# Designing a minibinder against a Galactobacillus timonensis ferredoxin domain

The target is a (2Fe-2S) ferredoxin domain-containing protein from Galactobacillus timonensis, and the sequence used here may be a single domain of it.

Target sequence: MINVEICIGSACYVKGSSRIVEIMKEMVADHHWEDRVSLKGAFCMKACQAGMGLGVRVNGELLDGVTLENARSLVEAKVQELMV

The binder has 93 residues and starts as: SNNVRINFIFESKKGRVEMVVPVEDPTEEDVRNMPYAIIHFVLRMLGVKLSEKEIDEIVEEVIELAKEEPSIEDKMKKAADELNKILKEKLNQ

The two are predicted to dock like this:
Amino acid sequence: MINVEICIGSACYVKGSSRIVEIMKEMVADHHWEDRVSLKGAFCMKACQAGMGLGVRVNGELLDGVTLENARSLVEAKVQELMV
Amino acid sequence: SNNVRINFIFESKKGRVEMVVPVEDPTEEDVRNMPYAIIHFVLRMLGVKLSEKEIDEIVEEVIELAKEEPSIEDKMKKAADELNKILKEKLNQ
Repeated sequence: MINVEICIGSACYVKGSSRIVEIMKEMVADHHWEDRVSLKGAFCMKACQAGMGLGVRVNGELLDGVTLENARSLVEAKVQELMV
Repeated sequence: SNNVRINFIFESKKGRVEMVVPVEDPTEEDVRNMPYAIIHFVLRMLGVKLSEKEIDEIVEEVIELAKEEPSIEDKMKKAADELNKILKEKLNQ
């Protein structure tokens, strides 16, 4: 089981994180990864407050530079690497 | 630094949702923000909608129920527990 943790912004009502959640759900469905990928939330102190990037972890590894535009491709690439 | 760590697990007919609350050096603001983060994540994972007014009401209720707890960590734990109960009632567990 590959764990994808979506860090939720601490100061805002998670508006950006809800789009990431929808993107990740769509990714899992498109690949039929329901038995391979577990989506979890993680309360994040300040990742999205500065607009610097959204916090996403794959098996505990924090991905660098995640945005709404690149989130799917970055997570897909990392999950596919872990599937060997 | 001190981390509050809460494992929030919500089980329903629509699915199971897990959220981790690893808050470094939590503050009173985190007590208020944590319930919002949990609610929005649960609703998005389950594909369920509540109005912003309903969400605000739930958050205010869990904060009120937790306000007498002696520490920020205890307030967060109490709020998470009460939130789980209210969400089960609202989502027809």

The site combines a target strand running from L39 to F43, the nearby loop residue I8, and a helical surface bearing Y13, V21 and K25. The binder pairs its second strand with that target strand and lays its first helix alongside.

Every structure and outcome here is a computational prediction, with no experimental measurement behind it. Each round makes one mutation in the parent sequence, meaning the best design so far.

## The paired strand and the helix beside it

Round 1 makes M19S in the binder's second strand, where methionine rests against target I8, G41, A42 and F43. If the budget covers only variants that improve binding, does M19S qualify?

Result: It qualifies; predicted binding goes up, and M19S joins the parent sequence. Serine touches target G41 and hydrogen bonds to its backbone, while binder V20 gains contact with target A42. A smaller side chain may let the strands settle together.

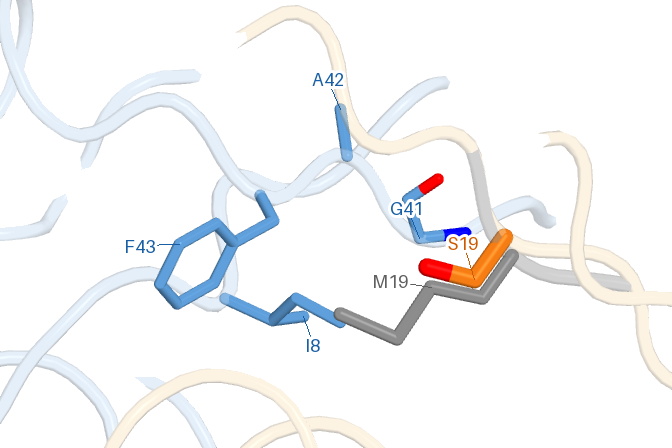
M19S is shown with the old side chain in gray, the new one in orange, and target I8, G41, A42 and F43 in blue. Dashes in these pictures mark polar contacts in a single prediction; the text goes by what most predictions agree on, which may be fewer bonds.

Round 2 makes A37S in the binder's first helix, where alanine sits against target I8 and F43. Is this variant a weaker or stronger partner for the target?

Result: Weaker, the prediction suggests, so alanine stays. Serine keeps both contacts and adds a hydrogen bond to the I8 backbone, but binder V20 loses target A42. The new bond probably does not repay the cost of burying a hydroxyl among nonpolar groups.

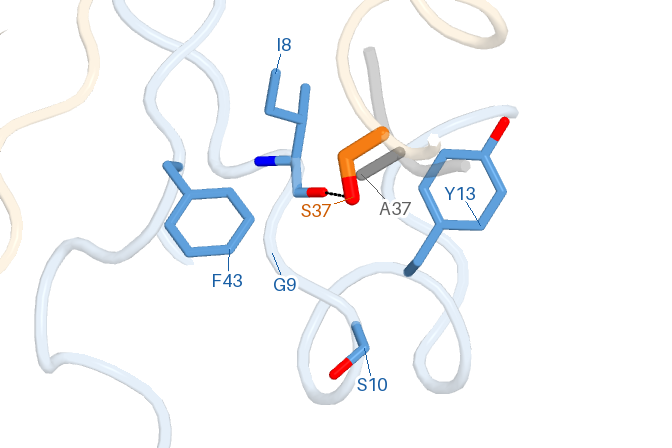
A37S is shown with target I8, G9, S10, Y13 and F43.

Round 3 makes I38Y at the next binder position, where isoleucine only grazes target I8. In which direction, if any, does binding change?

Result: Downward; modelled binding deteriorates, and isoleucine is kept. Tyrosine also just brushes I8, and the contact between binder V20 and target A42 disappears. The ring seems to add bulk without adding useful interface.

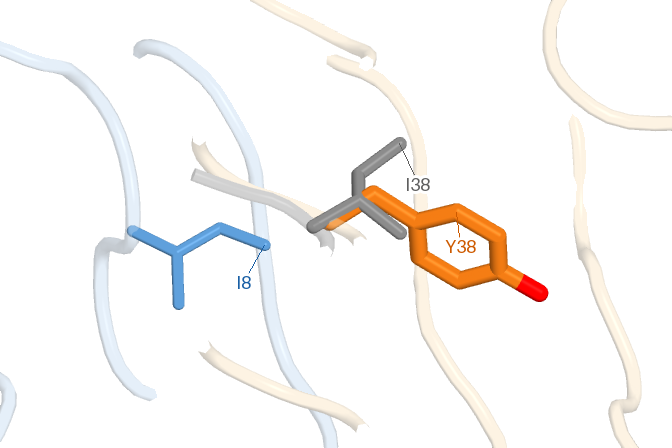
I38Y is shown beside target I8.

## Along the binder's first helix

Round 4 makes M45D. The binder's methionine lies against target V21 and L39, and its backbone hydrogen bonds to target K25. Does aspartate make the binder stickier?

Result: No, it is predicted to be far less sticky and is dropped. The variant has no reliable modelled placement, so its contacts are unknown. A short, charged side chain is plausibly a poor match for this hydrophobic patch.

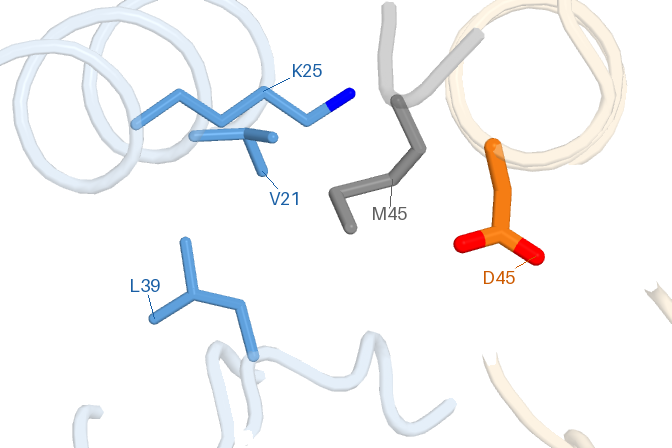
M45D is shown with target V21, K25 and L39.

Round 5 makes L46G, replacing a binder leucine in marginal contact with target K25. Which binds more tightly, the variant or the parent sequence?

Result: The parent sequence is expected to, and it stands. Glycine has no consistent contact with the target, and binder V20 loses target A42. Its flexibility may loosen the end of the helix.

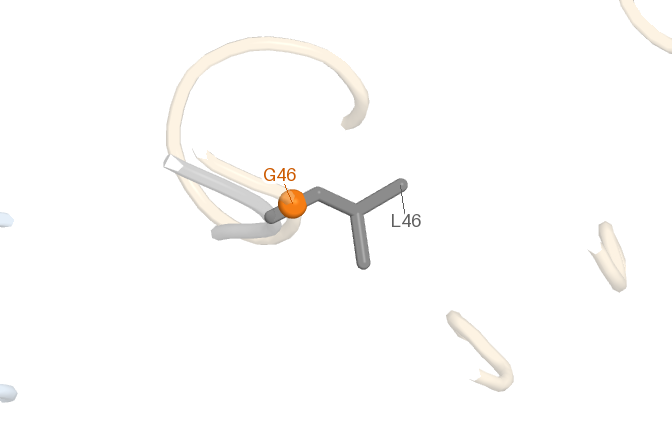
L46G is shown with no target residue near enough to draw.

Round 6 makes M34I earlier in the binder's helix, where methionine leans on target F43. Does it earn a place in a budget reserved for better binding?

Result: It doesn't; computed binding goes down, and methionine stays. Isoleucine still meets F43, but binder V20, N33 and R44 lose their respective contacts with target A42, F43 and S18. Branching close to the backbone may shift how the helix sits.

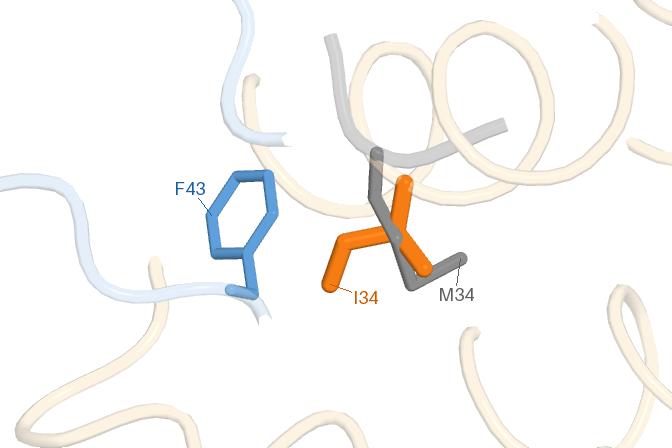
M34I is shown next to target F43.

Round 7 makes M45W, replacing the binder methionine that touches target V21 and L39 and bonds through its backbone to K25. Is this a weaker or stronger partner?

Result: Much weaker, it appears from the prediction, so the mutation is discarded. Tryptophan keeps those interactions and also presses against K25, while binder R44 loses its backbone hydrogen bond to that lysine. The rigid ring may be too large to fit without disturbing its neighbours.

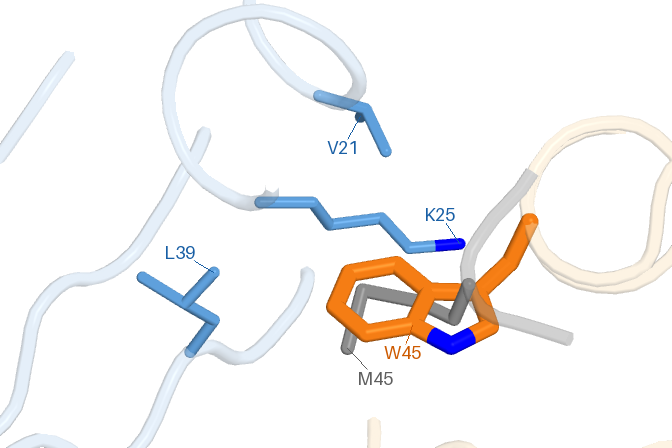
M45W is shown with target V21, K25 and L39.

Round 8 makes H40R in the binder's helix, where histidine only skims target Y13. Which way, if at all, does binding move?

Result: Upward; predicted binding improves, and H40R is carried forward with M19S. Arginine lies against Y13, although binder R44 loses contact with target S18. The longer side chain probably reaches the aromatic ring more easily, and such rings are favorable partners for a positive charge.

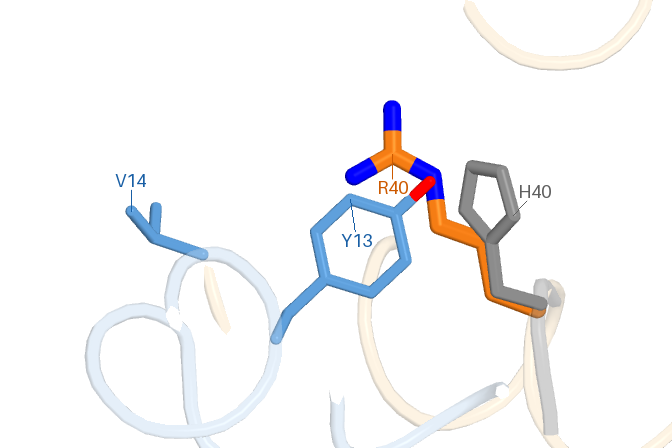
H40R is shown with target Y13 and V14.

## Around the target's strand and F43

Round 9 makes S19R in the binder's strand, where serine nestles against target G41. Does arginine make the binder stickier?

Result: No, far less sticky by computation, so serine remains. No dependable bound arrangement emerges. Given that serine also outperforms methionine here, a long side chain likely crowds the strand pairing.

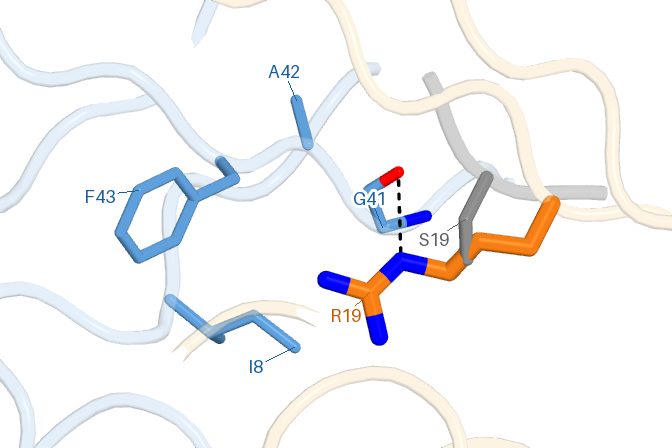
S19R is shown with target I8, G41, A42 and F43.

Round 10 makes A37I, replacing the binder alanine that faces target I8 and F43. Comparing the variant with the parent sequence, which holds the target more tightly?

Result: The parent sequence does, by a wide predicted margin, and it is retained. The variant cannot be placed on the target with confidence. Isoleucine is nonpolar like alanine, so its size is the likelier problem.

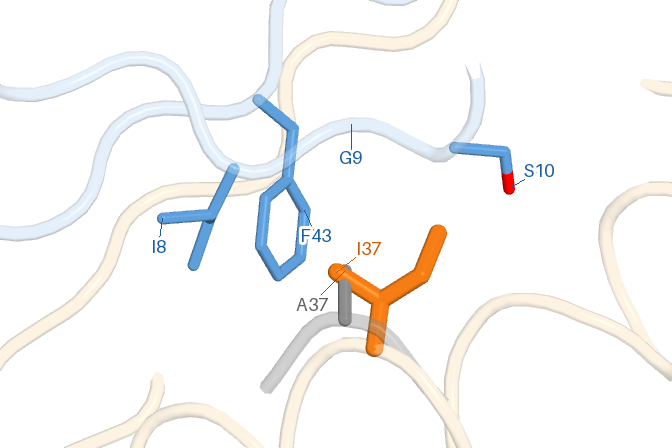
A37I is shown with target I8, G9, S10 and F43.

Round 11 makes P22E in the binder's strand, where proline has only glancing contact with target F43 and C44. With room for improvements alone, does P22E qualify?

Result: It qualifies; modelled binding rises, and P22E enters the parent sequence. Glutamate forms backbone hydrogen bonds with F43 and C44 and a salt bridge with target R57, though it sits near the like charge of target E5. Binder D30 loses contact with F43. Proline lacks a backbone NH, so replacing it may help extend the strand pairing.

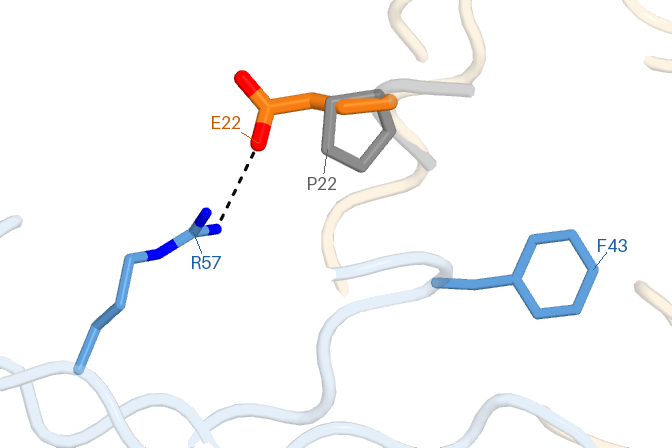
P22E is shown with target F43 and R57.

Round 12 makes S19A, removing the hydroxyl from the binder serine beside target G41. Is the variant a weaker or stronger partner?

Result: Apparently neither; predicted binding is about the same, and serine stays. Alanine touches G41 too, which suggests that small size matters more here than the hydroxyl.

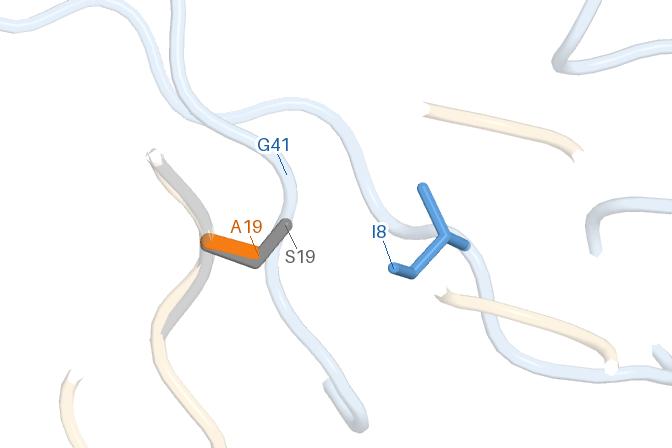
S19A is shown with target I8 and G41.

Round 13 makes E22I. The binder's glutamate pairs with the backbone of target F43 and C44, bridges to R57 and lies near E5. What is the direction of any change in binding?

Result: Downward; computed binding deteriorates, so glutamate is kept. Isoleucine retains the backbone bond to F43 but loses the C44 bond and the salt bridge. Those losses may contribute, or its branched shape may fit poorly.

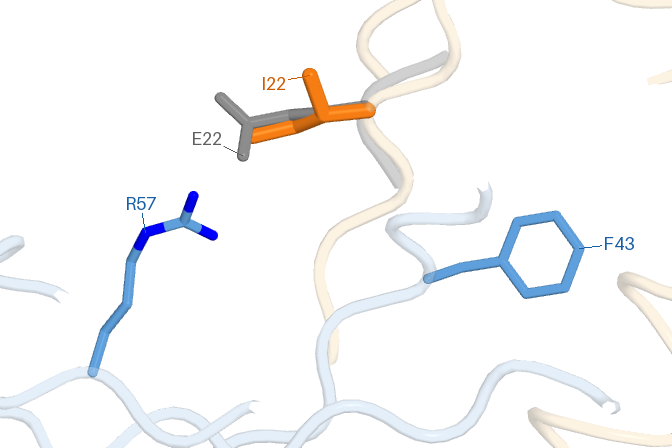
E22I is shown with target F43 and R57.

Round 14 tries A37I again, now in a parent sequence carrying P22E, with the binder's alanine still against target I8 and F43. Does it make this binder stickier?

Result: No, it is predicted to be far less sticky, and alanine remains. Isoleucine touches target S10, F43 and M45 but not I8. Binder S19 gains contact with F43, and binder V21 and E22 engage target M45, while binder V23, N33 and M34 all lose F43. The extra bulk seems to push the binder into a different seating.

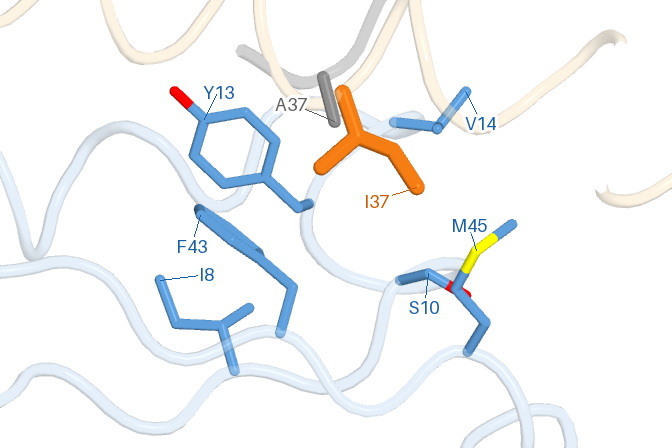
A37I is shown with target I8, S10, Y13, V14, F43 and M45.

## The helix end and the strand edge

Round 15 makes M45N. The binder's methionine now contacts target V21, K25 and L39, with its backbone bonded to K25. Which binds more tightly, the variant or the parent sequence?

Result: The parent sequence is predicted to bind far more tightly and is kept. The asparagine variant yields no trustworthy bound structure. Since asparagine is neutral, charge alone cannot explain this position's sensitivity, and the patch likely needs methionine's flexible, nonpolar reach.

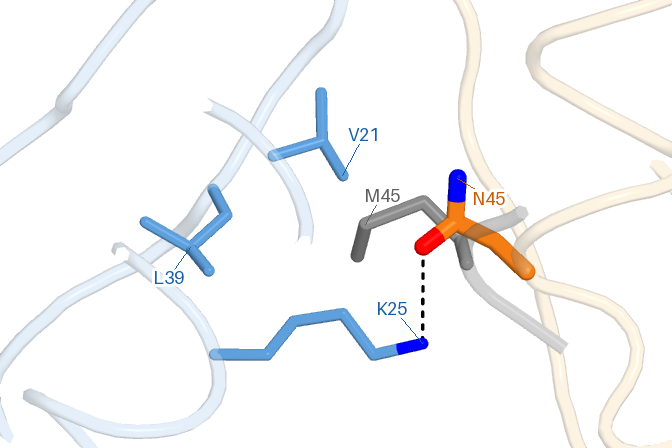
M45N is shown with target V21, K25 and L39.

Round 16 makes R44E. The binder's arginine touches target V21 and E22, forms a salt bridge with that glutamate, and bonds through its backbone to target K25. Does the charge reversal qualify for an improvements-only budget?

Result: It doesn't; predicted binding is essentially flat, and arginine stays. Glutamate keeps the packing and the backbone bond, but puts a like charge beside target E22. The salt bridge apparently contributes little, perhaps because water screens it.

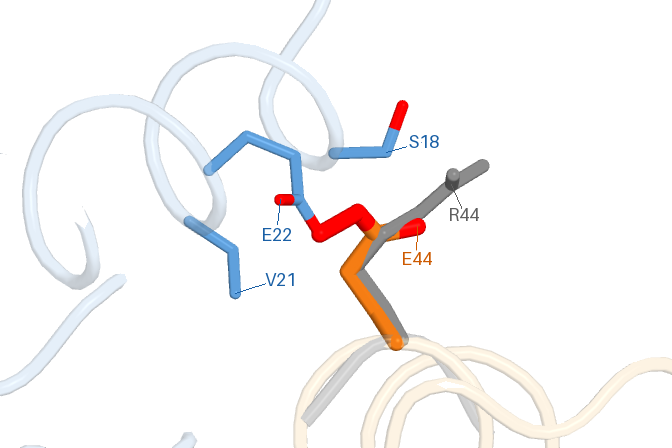
R44E is shown with target S18, V21 and E22.

Round 17 makes E22Y, replacing the binder glutamate that bonds to the backbone of target F43 and C44, bridges to R57 and neighbours E5. Is tyrosine a weaker or stronger partner?

Result: Neither, as far as the prediction shows, so glutamate is retained. Like isoleucine, tyrosine keeps only the backbone bond to F43, and binder V20 also loses target A42. The salt bridge and the C44 bond therefore seem dispensable. The contacts do not explain why tyrosine fares better than isoleucine.

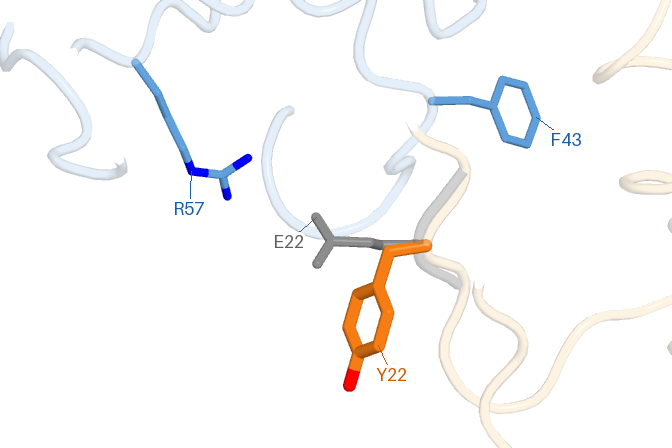
E22Y is shown with target F43 and R57.

## The interface as a whole

The best design carries M19S, H40R and P22E. It is predicted to bind far better than the starting design, and its interface is modelled with confidence.

Final sequence: SNNVRINFIFESKKGRVESVVEVEDPTEEDVRNMPYAIIRFVLRMLGVKLSEKEIDEIVEEVIELAKEEPSIEDKMKKAADELNKILKEKLNQ

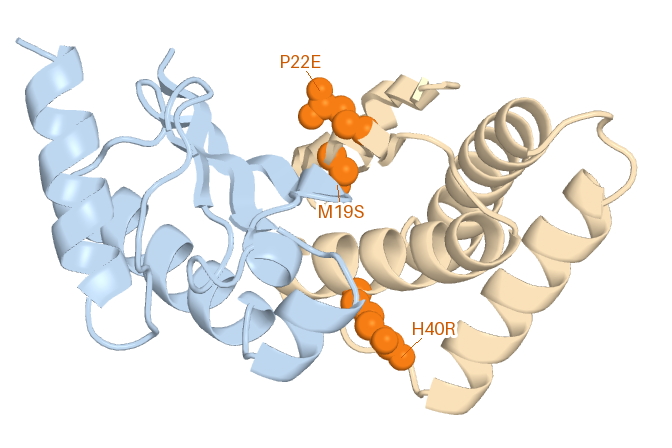
The final complex is shown with the target in pale blue, the binder in pale orange, and the M19S, P22E and H40R side chains as orange spheres.

What does this target want from a binder? The predictions favor a strand that pairs through binder E18, V20 and E22 with the backbone of target G41, F43 and C44. Salt bridges from binder E18 and E24 to target K40 and K46 flank it, though neither is tested by mutation. Binder position 19 does best small, as serine or alanine. At position 22, glutamate and tyrosine do about equally well, while proline and isoleucine fall short of glutamate.

On the binder's helix, the predictions favor methionine at 34 against target F43, alanine at 37 against target I8 and F43, and arginine at 40 against target Y13. Binder F41, never varied, spans target I8, V21, K40 and G41. Binder position 45 suits a flexible, nonpolar methionine against target V21 and L39, whereas position 44 accepts either arginine or glutamate.

The predictions most strongly disfavor arginine at binder position 19, isoleucine at 37, and short polar residues or tryptophan at 45. They also count against isoleucine at 34, serine at 37, tyrosine at 38 and glycine at 46, even though the last two positions hardly meet the target.